Biochemist: The target is D-arabinitol 2-dehydrogenase (ribulose-forming) from leotiomyceta: MFLPRTPRPLLTSLSWAPRLKAPCDMSLSPRRTLKTLPLFSLEDKTCIVTGSARGLGKEFLTAFALSGAKGACIDLSMKDCESSIASIASQVRDAYPNDPVPELRAYECNATIESDVKTTWAKIVEDFGKVDVLVTAAGIVDNVEAENYEYARWRKMLDINIDGSWLFAREAGKHMLQHNIHGSIILIASMSATICVRPQKQAAYNTSKGAVQMLSKSLATEWGPRGIRVNSLSPGYMKTDLIKGLLENEGKELVNNWEKDIPMGRMAEPHELRGTIVWMASDASSYLNGSDVIVDGGYTAW

The starting design is a 71-residue minibinder: LTEGSQQAKHFGRQLLEYMKRTGRHSDSDMAAMRRFIDAPSDDDLMDMARDLSAVDQHAADALYIVINLSR

This is the structural model for those sequences.
């Protein structure tokens, strides 16, 4: 028995949807589809994204669903996951009103608990049959001076950002090896894996993201001979919804100061990562393995 | 509470009103912001900011920067 889809009417829409000139309105009359490489399509792929009830994880799962993929939304709250997939389904319907919405399912999982991860993975495979793509986007940040950073905080940071990525990546790798799937695993690192941003005091976070970056290289070398690709994506500063809230209010000067350190002079809109994540998931990146793809507006180039 | 912590809570209250007005955040996300606003000490505030980072990492970074201005 699979979880029923619960399409919720979501009253909000993403502003980016109008740029999705996805293949044509087939219900009215034949129109030419936008020309692109078929290799970018995620049709017939099952894509799993951790941390996808919100934030960049939700953005990535949205991009996959818009590209024809079935998907699993994995996060700590079942209610939030169900809300996320309802929102994503609404966006897909808005973009492709005459096509069926790809299958999306919600899973509650604590990525730091090995038994939870194993149970969740088994349920996903039962529900979808196979997994072609994993994105590990769950994570936290913590800004405390290194000399005052309690060991319990350090342990929690590593448990979530490193172990939470590792445990899912291991299950994906085992699955793909056992079933001879030439899959794609994408670990979300950060530009903070490459450079120490300022003024943040975040040694544990930086360490955790550096570890994720090296983990992707290690798995790429081990699984590459079996056609499994493992890469990291390192985002820079994202103009998230609550950053937009700060910009409307007294937080504006803080955000403006951050943007001075970005060569492009601005934070990215989260939807500006959609092309990169779809490319990394798809057959269009068939020779990309063991790479860290930094998308930061040039922040780390100085 | 330090001056930085008080200012961060002020930003938190503004963000909670923004979340309510726009309707784009879940009840659990708004509850996390409420716990941040209501934190009774600087140490609890730092813990609540970490929990907020699961909701919005960059907003949490912004709040941390404000807290840390007076540390």
């Amino acid at each position: 028995m699979f979880l029923p889809r619960t399409p919720r009417p979501l009253l909000t829409s993403l502003s980016w949807a109008p740029r999705l000139k996805a293949p044509c309105d087939m219900s009215l009359s034949p129109r030419r589809t936008l020309k692109t490489l078929p290799l970018f399509s995620l049709e017939d792929k099952t894509c799993i994204v951790t941390g996808s009830a919100r934030g960049l994880g939700k953005e990535f799962l949205t991009a996959f669903a818009l590209s024809g993929a079935k998907g699993a939304c994995i996060d700590l709250s079942m209610k939030d996951c169900e809300s996320s997939i309802a929102s994503i389904a609404s966006q897909v319907r808005d973009a492709y009103p005459n096509d069926p919405v790809p299958e999306l399912r919600a899973y509650e999982c604590n990525a730091t608990i090995e038994s939870d991860v194993k149970t969740t993975w088994a349920k996903i495979v039962e529900d979808f049959g196979k997994v072609d793509v994993l994105v590990t986007a769950a994570g936290i940040v913590d800004n405390v001076e290194a000399e005052n950073y309690e060991y319990a905080r350090w342990r929690k940071m590593l448990d979530i950002n490193i172990d939470g990525s590792w445990l899912f990546a291991r299950e994906a790798g085992k699955h793909m090896l056992q079933h001879n799937i030439h899959g794609s695993i994408i670990l979300i690192a950060s530009m903070s894996a490459t450079i120490c941003v300022r003024p943040q005091k975040q040694a544990a976070y930086n360490t955790s993201k550096g570890a994720v970056q090296m983990l992707s290289k290690s798995l790429a070398t081990e699984w590459g001979p079996r056609g499994i690709r493992v890469n990291s994506l390192s985002p820079g500063y994202m103009k998230t919804d609550l950053i937009k809230g700060l910009l409307e209010n007294e937080g504006k000067e803080l955000v403006n100061n951050w943007e001075k350190d970005i060569p492009m002079g601005r934070m990215a809109e989260p939807h500006e990562l959609r092309g990169t994540i779809v490319w990394m998931a798809s057959d269009a990146s068939s020779y990309l393995n063991g790479s860290d793809v930094i998308v930061d507006g040039g922040y780390t180039a100085w | 509470l330090t001056e930085g912590s008080q200012q961060a809570k002020h930003f938190g209250r503004q963000l909670l009103e923004y979340m309510k007005r726009t309707g784009r955040h879940s009840d659990s996300d708004m509850a996390a912001m409420r716990r941040f606003i209501d934190a009774p000490s600087d140490d609890d505030l730092m813990d609540m900011a970490r929990d907020l980072s699961a909701v919005d990492q960059h907003a949490a970074d912004a709040l941390y920067i404000v807290i840390n201005l007076s540390r």

Where do they meet?

Structural biologist: All structures and binding effects here are computed, not measured. Binder helix 1 lies along target residues D241 to G251, while helix 2 faces R54, K79 and D80. Helices 3 and 4 meet the target's loop from I140 to E145, and helix 4 also reaches Y205, Y237 and W258.

Biochemist: What does S53->A do in binder helix 3?

Structural biologist: Predicted affinity falls sharply. The serine rests against the target's I140 and V141 and hydrogen-bonds to the V141 backbone. Alanine lacks the hydroxyl, which may be why the variant has no reliable bound position.

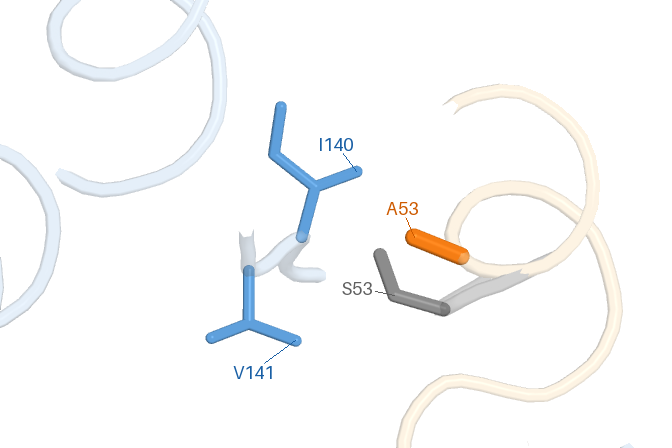
S53->A near I140 and V141, with the old side chain gray, the new one orange and target residues blue. In every panel, a dashed line is a polar contact in that particular model; a bond that most other predictions lack is treated as absent in the text.

Biochemist: And L15->E in helix 1, with R50->K and V55->I in helix 3?

Structural biologist: That variant is predicted to bind more weakly. E15 keeps the leucine's contacts with target L242, G245 and L246, probably a poor setting for a charge. K50 still meets target I140 and D142 but loses K156, while I55 sits more fully against target R54. The individual effects can't be separated.

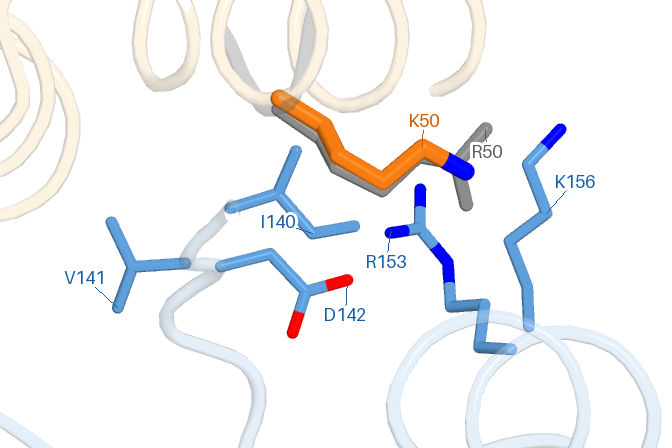
R50->K beside target residues I140, D142, R153 and K156.

Biochemist: How about Y18->R, S28->I and S53->Y?

Structural biologist: They bring a large predicted loss. In helix 1, R18 forms salt bridges with target D241 and E248 but gives up the tyrosine's packing against L242. In helix 2, I28 loses the hydrogen bond to target D80, and Y53 loses the one to the target's V141 backbone. The new charge pairs apparently don't compensate.

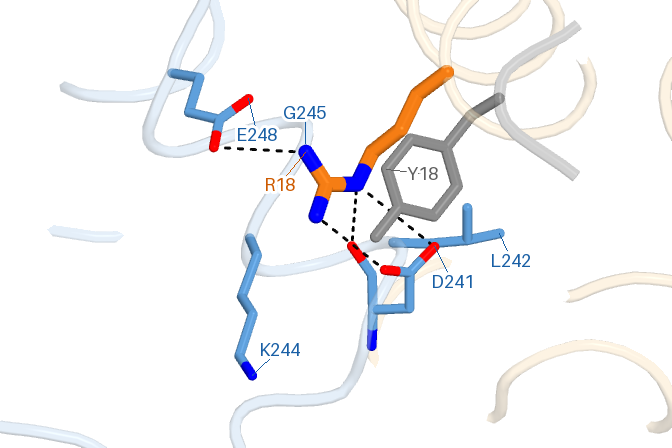
Y18->R among target residues D241, L242, K244, G245 and E248.

Biochemist: What of L15->F, G23->F and D61->E?

Structural biologist: The combination is computed to be strongly unfavorable. Originally, L15 lies against target L242, G245 and L246, loop residue G23 has no stable contact, and D61 in helix 4 hydrogen-bonds to target N143 beside V141 and W258. Larger side chains might crowd the fit, but the modelled complex is too uncertain to tell.

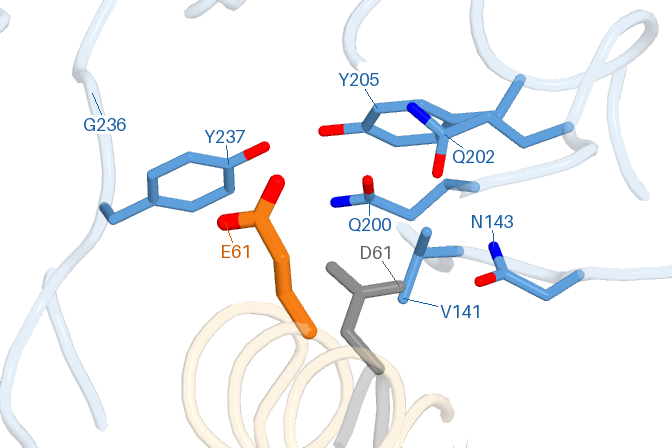
D61->E with target residues including V141, N143 and Q200.

Biochemist: Suppose the mutations are D29->E, D47->E and A60->P?

Structural biologist: Predicted affinity falls steeply. The binder's D29 and D47 form salt bridges with target R54 and R153, respectively, while A60 only grazes V141. Glutamate keeps the charge but changes the reach, and proline may disrupt helix 4. Without a dependable bound structure, both explanations are guesses.

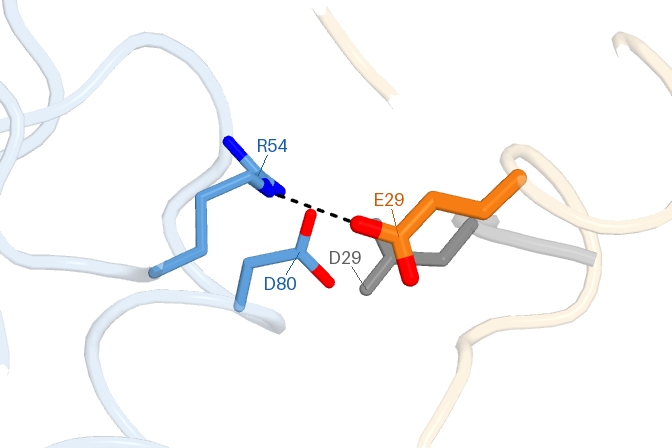
D29->E next to target R54 and D80.

Biochemist: What happens with Y18->A, Q57->F and D61->Y?

Structural biologist: This variant is predicted to bind far more weakly. A18 loses the tyrosine's hydrogen bonds to target D241 and its surrounding packing. In helix 4, F57 still touches target V141 and Y205 but cannot hydrogen-bond to Y205. Y61 reaches more of the target, trading a hydrogen bond with N143 for one with Q202, yet that doesn't rescue the combination.

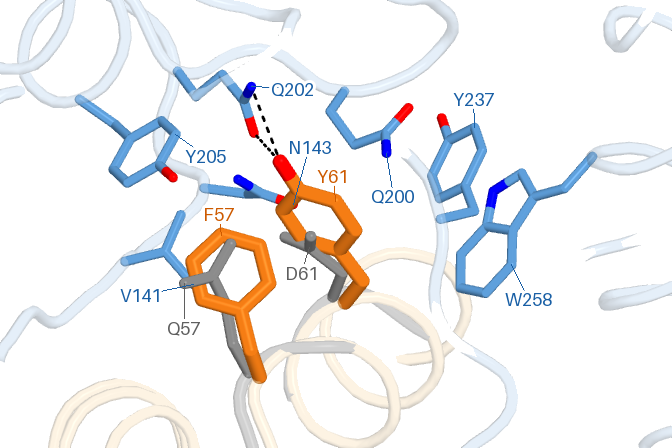
D61->Y and Q57->F amid target V141, N143, Q202, Y205 and W258.

Biochemist: And S53->D, A54->M and D61->E together?

Structural biologist: The predicted loss is large, and the binder's placement becomes uncertain. Aspartate generally can't donate a hydrogen bond as serine can, which might matter at the target's V141 backbone. A54, in helix 3, only brushes target R54, G139 and I140, though methionine may not fit there. E61 could also disturb the bond to target N143.

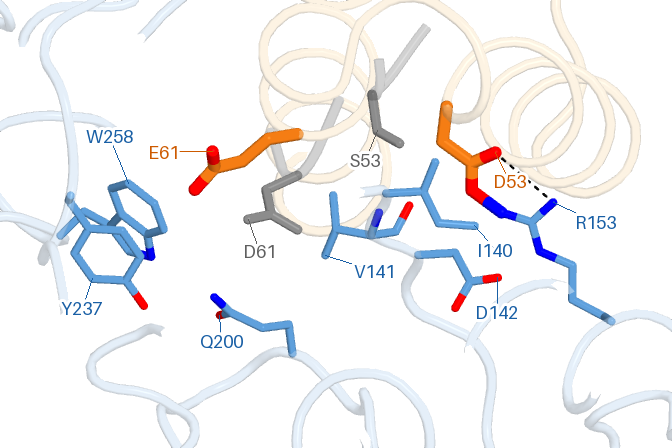
S53->D and D61->E near target I140, V141, D142 and W258.

Biochemist: What about D29->F alone?

Structural biologist: It is computed to be highly unfavorable, with no trustworthy bound arrangement. Phenylalanine removes a negative charge near target D80, but also the salt bridge to R54. I infer that this polar patch suits aspartate better than a bulky ring.

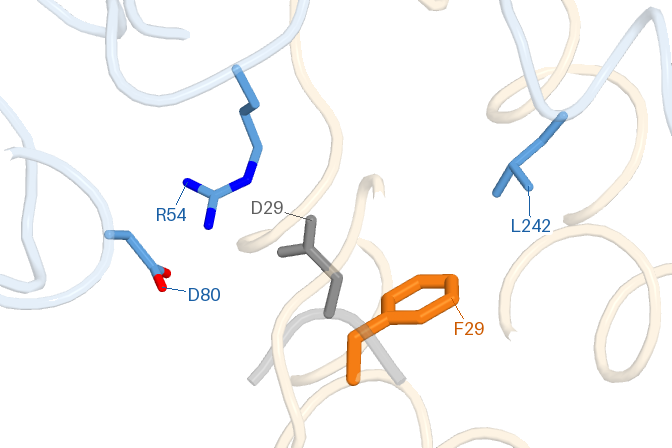
D29->F laid onto the earlier design's pose, beside target R54, D80 and L242.

Biochemist: How do S28->H, A60->I and D61->T fare?

Structural biologist: Predicted affinity falls a long way. H28 loses the hydrogen bond to target D80, and I60 finds no lasting contact. T61 touches target Q200 and W258 but no longer bonds to N143. The binder's unchanged Q57 also switches its hydrogen bond from target Y205 to the G139 backbone, suggesting a local rearrangement.

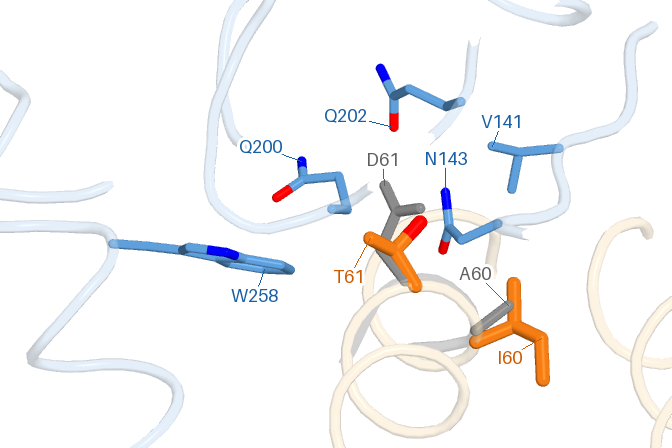
D61->T and A60->I with target V141, N143, Q200 and W258.

Biochemist: What does Y64->E do in helix 4?

Structural biologist: It gives a large predicted loss. The tyrosine lies against target D142 and N143 and hydrogen-bonds to D142. Glutamate removes the ring and would put negative charge beside that aspartate. Repulsion is plausible, although the new contacts can't be assigned reliably.

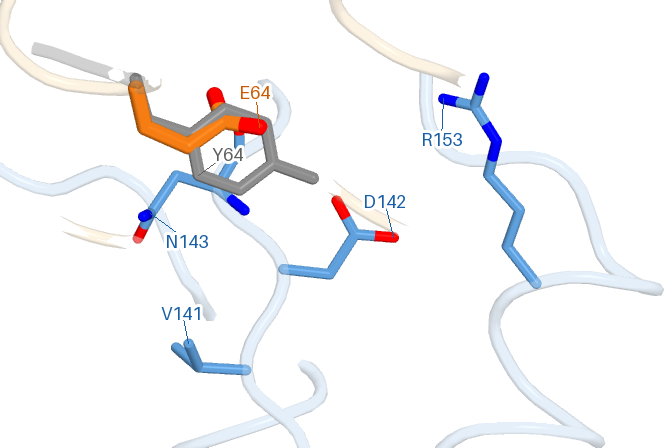
Y64->E beside target V141, D142, N143 and R153.

Biochemist: And R50->M, A62->P and Y64->F?

Structural biologist: That set is predicted to bind much more weakly, with no well-defined complex. R50 lies against target I140, D142 and K156 despite nearby positive charges, and A62 touches target L254. Methionine would relieve any repulsion, but proline may distort helix 4, and F64 lacks the hydroxyl for bonding to target D142. Any of these mutations could contribute.

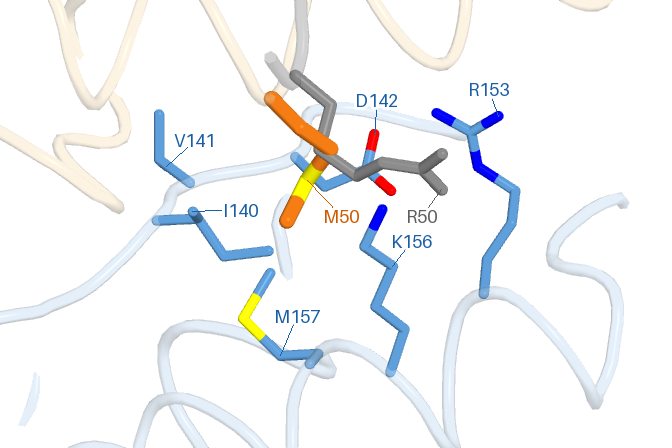
R50->M laid onto the earlier design's pose, near target I140, D142, R153 and K156.

Biochemist: What does H58->Q do in helix 4?

Structural biologist: Predicted affinity rises, and this variant replaces the starting design as the current lead. Histidine sits against target Y237, M238 and I243. Glutamine keeps Y237 and I243, reaches W258 and M267, and hydrogen-bonds to the M238 backbone. Its flexible amide may better suit a site mixing nonpolar side chains with accessible backbone. Elsewhere, binder V55 settles against target R54, and binder A62 exchanges target L254 for W258.

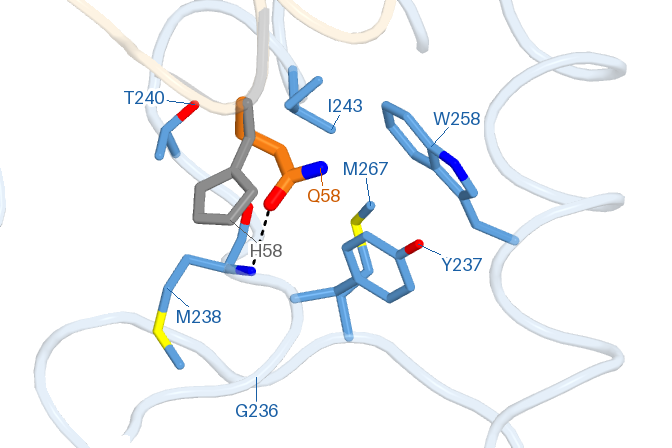
H58->Q among target Y237, M238, I243, W258 and M267.

Biochemist: On that background, what about F11->V, Y18->M and S26->L?

Structural biologist: Together they are computed to be very unfavorable. In the current lead, F11 in helix 1 covers target L246, E250 and G251, Y18 hydrogen-bonds to target D241, and loop residue S26 bonds to target D80. Removing the rings and hydroxyls probably undermines those contacts, but the variant can't be placed with confidence.

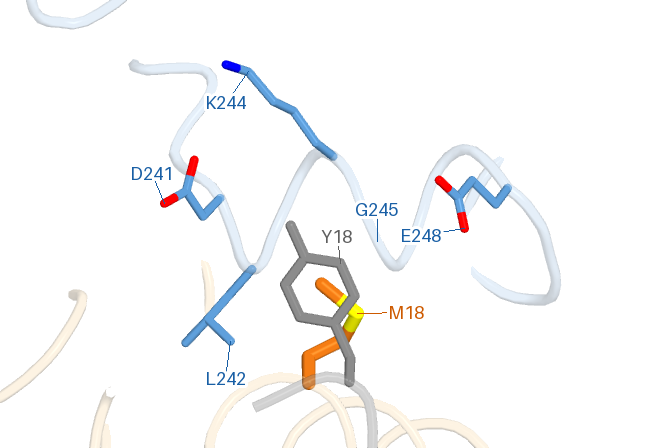
Y18->M near target D241, L242, G245 and E248.

Biochemist: How about Q57->E, D61->N and L69->R, all in helix 4?

Structural biologist: That is a predicted gain, so these mutations join Q58 in the current lead. E57 keeps the hydrogen bond to target Y205 and the contact with V141, though it no longer packs against Y205. N61, like the aspartate, bonds to target N143 and touches W258. R69 just brushes target L254, whereas leucine had no consistent contact. Such small differences don't explain the gain or single out a mutation.

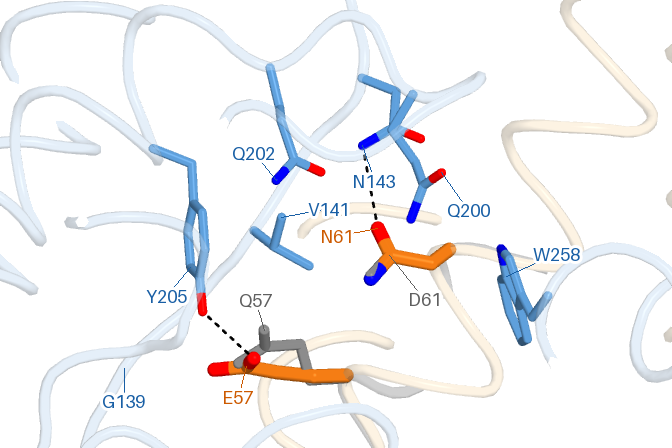
D61->N and Q57->E with target V141, N143, Y205 and W258.

Biochemist: What happens with D47->K in helix 3?

Structural biologist: Predicted affinity falls sharply, so the current lead stands. The aspartate's salt bridge to target R153 disappears, and lysine finds no stable partner, plausibly because R153 repels it. Binder R50 also loses its packing against target K156, as does binder V55 against target R54.

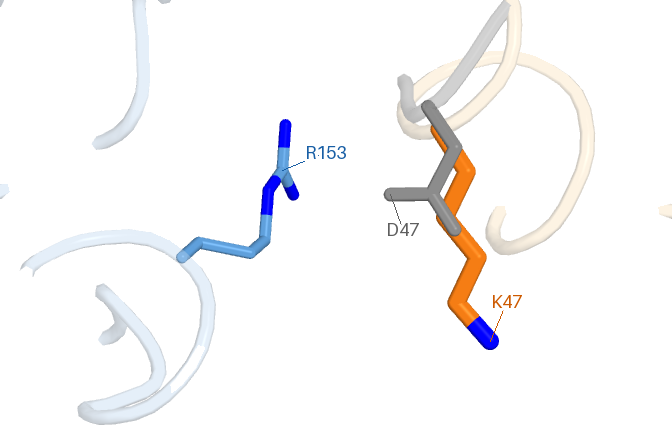
D47->K beside target R153.

Biochemist: Which design comes out best overall?

Structural biologist: The one carrying Q57->E, H58->Q, D61->N and L69->R: LTEGSQQAKHFGRQLLEYMKRTGRHSDSDMAAMRRFIDAPSDDDLMDMARDLSAVDEQAANALYIVINRSR

It is predicted to bind far more tightly than the start, with a confidently modelled interface. Here Q58 lies against target Y237, M238, T240 and I243 without the backbone hydrogen bond seen earlier, so that bond may not be the source of its benefit.

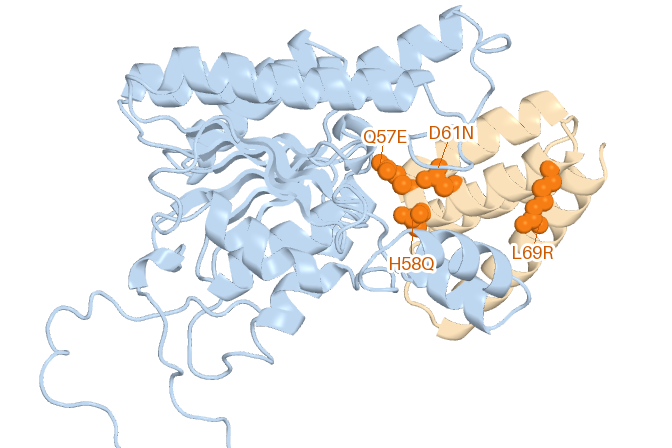
The final complex, with the target pale blue, the binder pale orange and side chains that differ from the start as orange spheres.

Biochemist: So what does this target want from a binder?

Structural biologist: The predictions favor glutamine at binder position 58, and E57, N61 and R69 as a group. Single mutations support keeping the small hydroxyl side chain of S53 at target V141, the aspartates D29 and D47 opposite target R54 and R153, and the aromatic Y64 against target D142 and N143. Combined mutations suggest, less directly, keeping the binder's large, mostly nonpolar F11, L15 and Y18 along the target helix containing L242 and L246.

The predictions argue against removing the hydroxyl at 53, a bulky ring at 29, positive charge at 47 and negative charge at 64. Proline in helix 4 and side chains larger than asparagine at 61 also look risky, though both appear only alongside other mutations.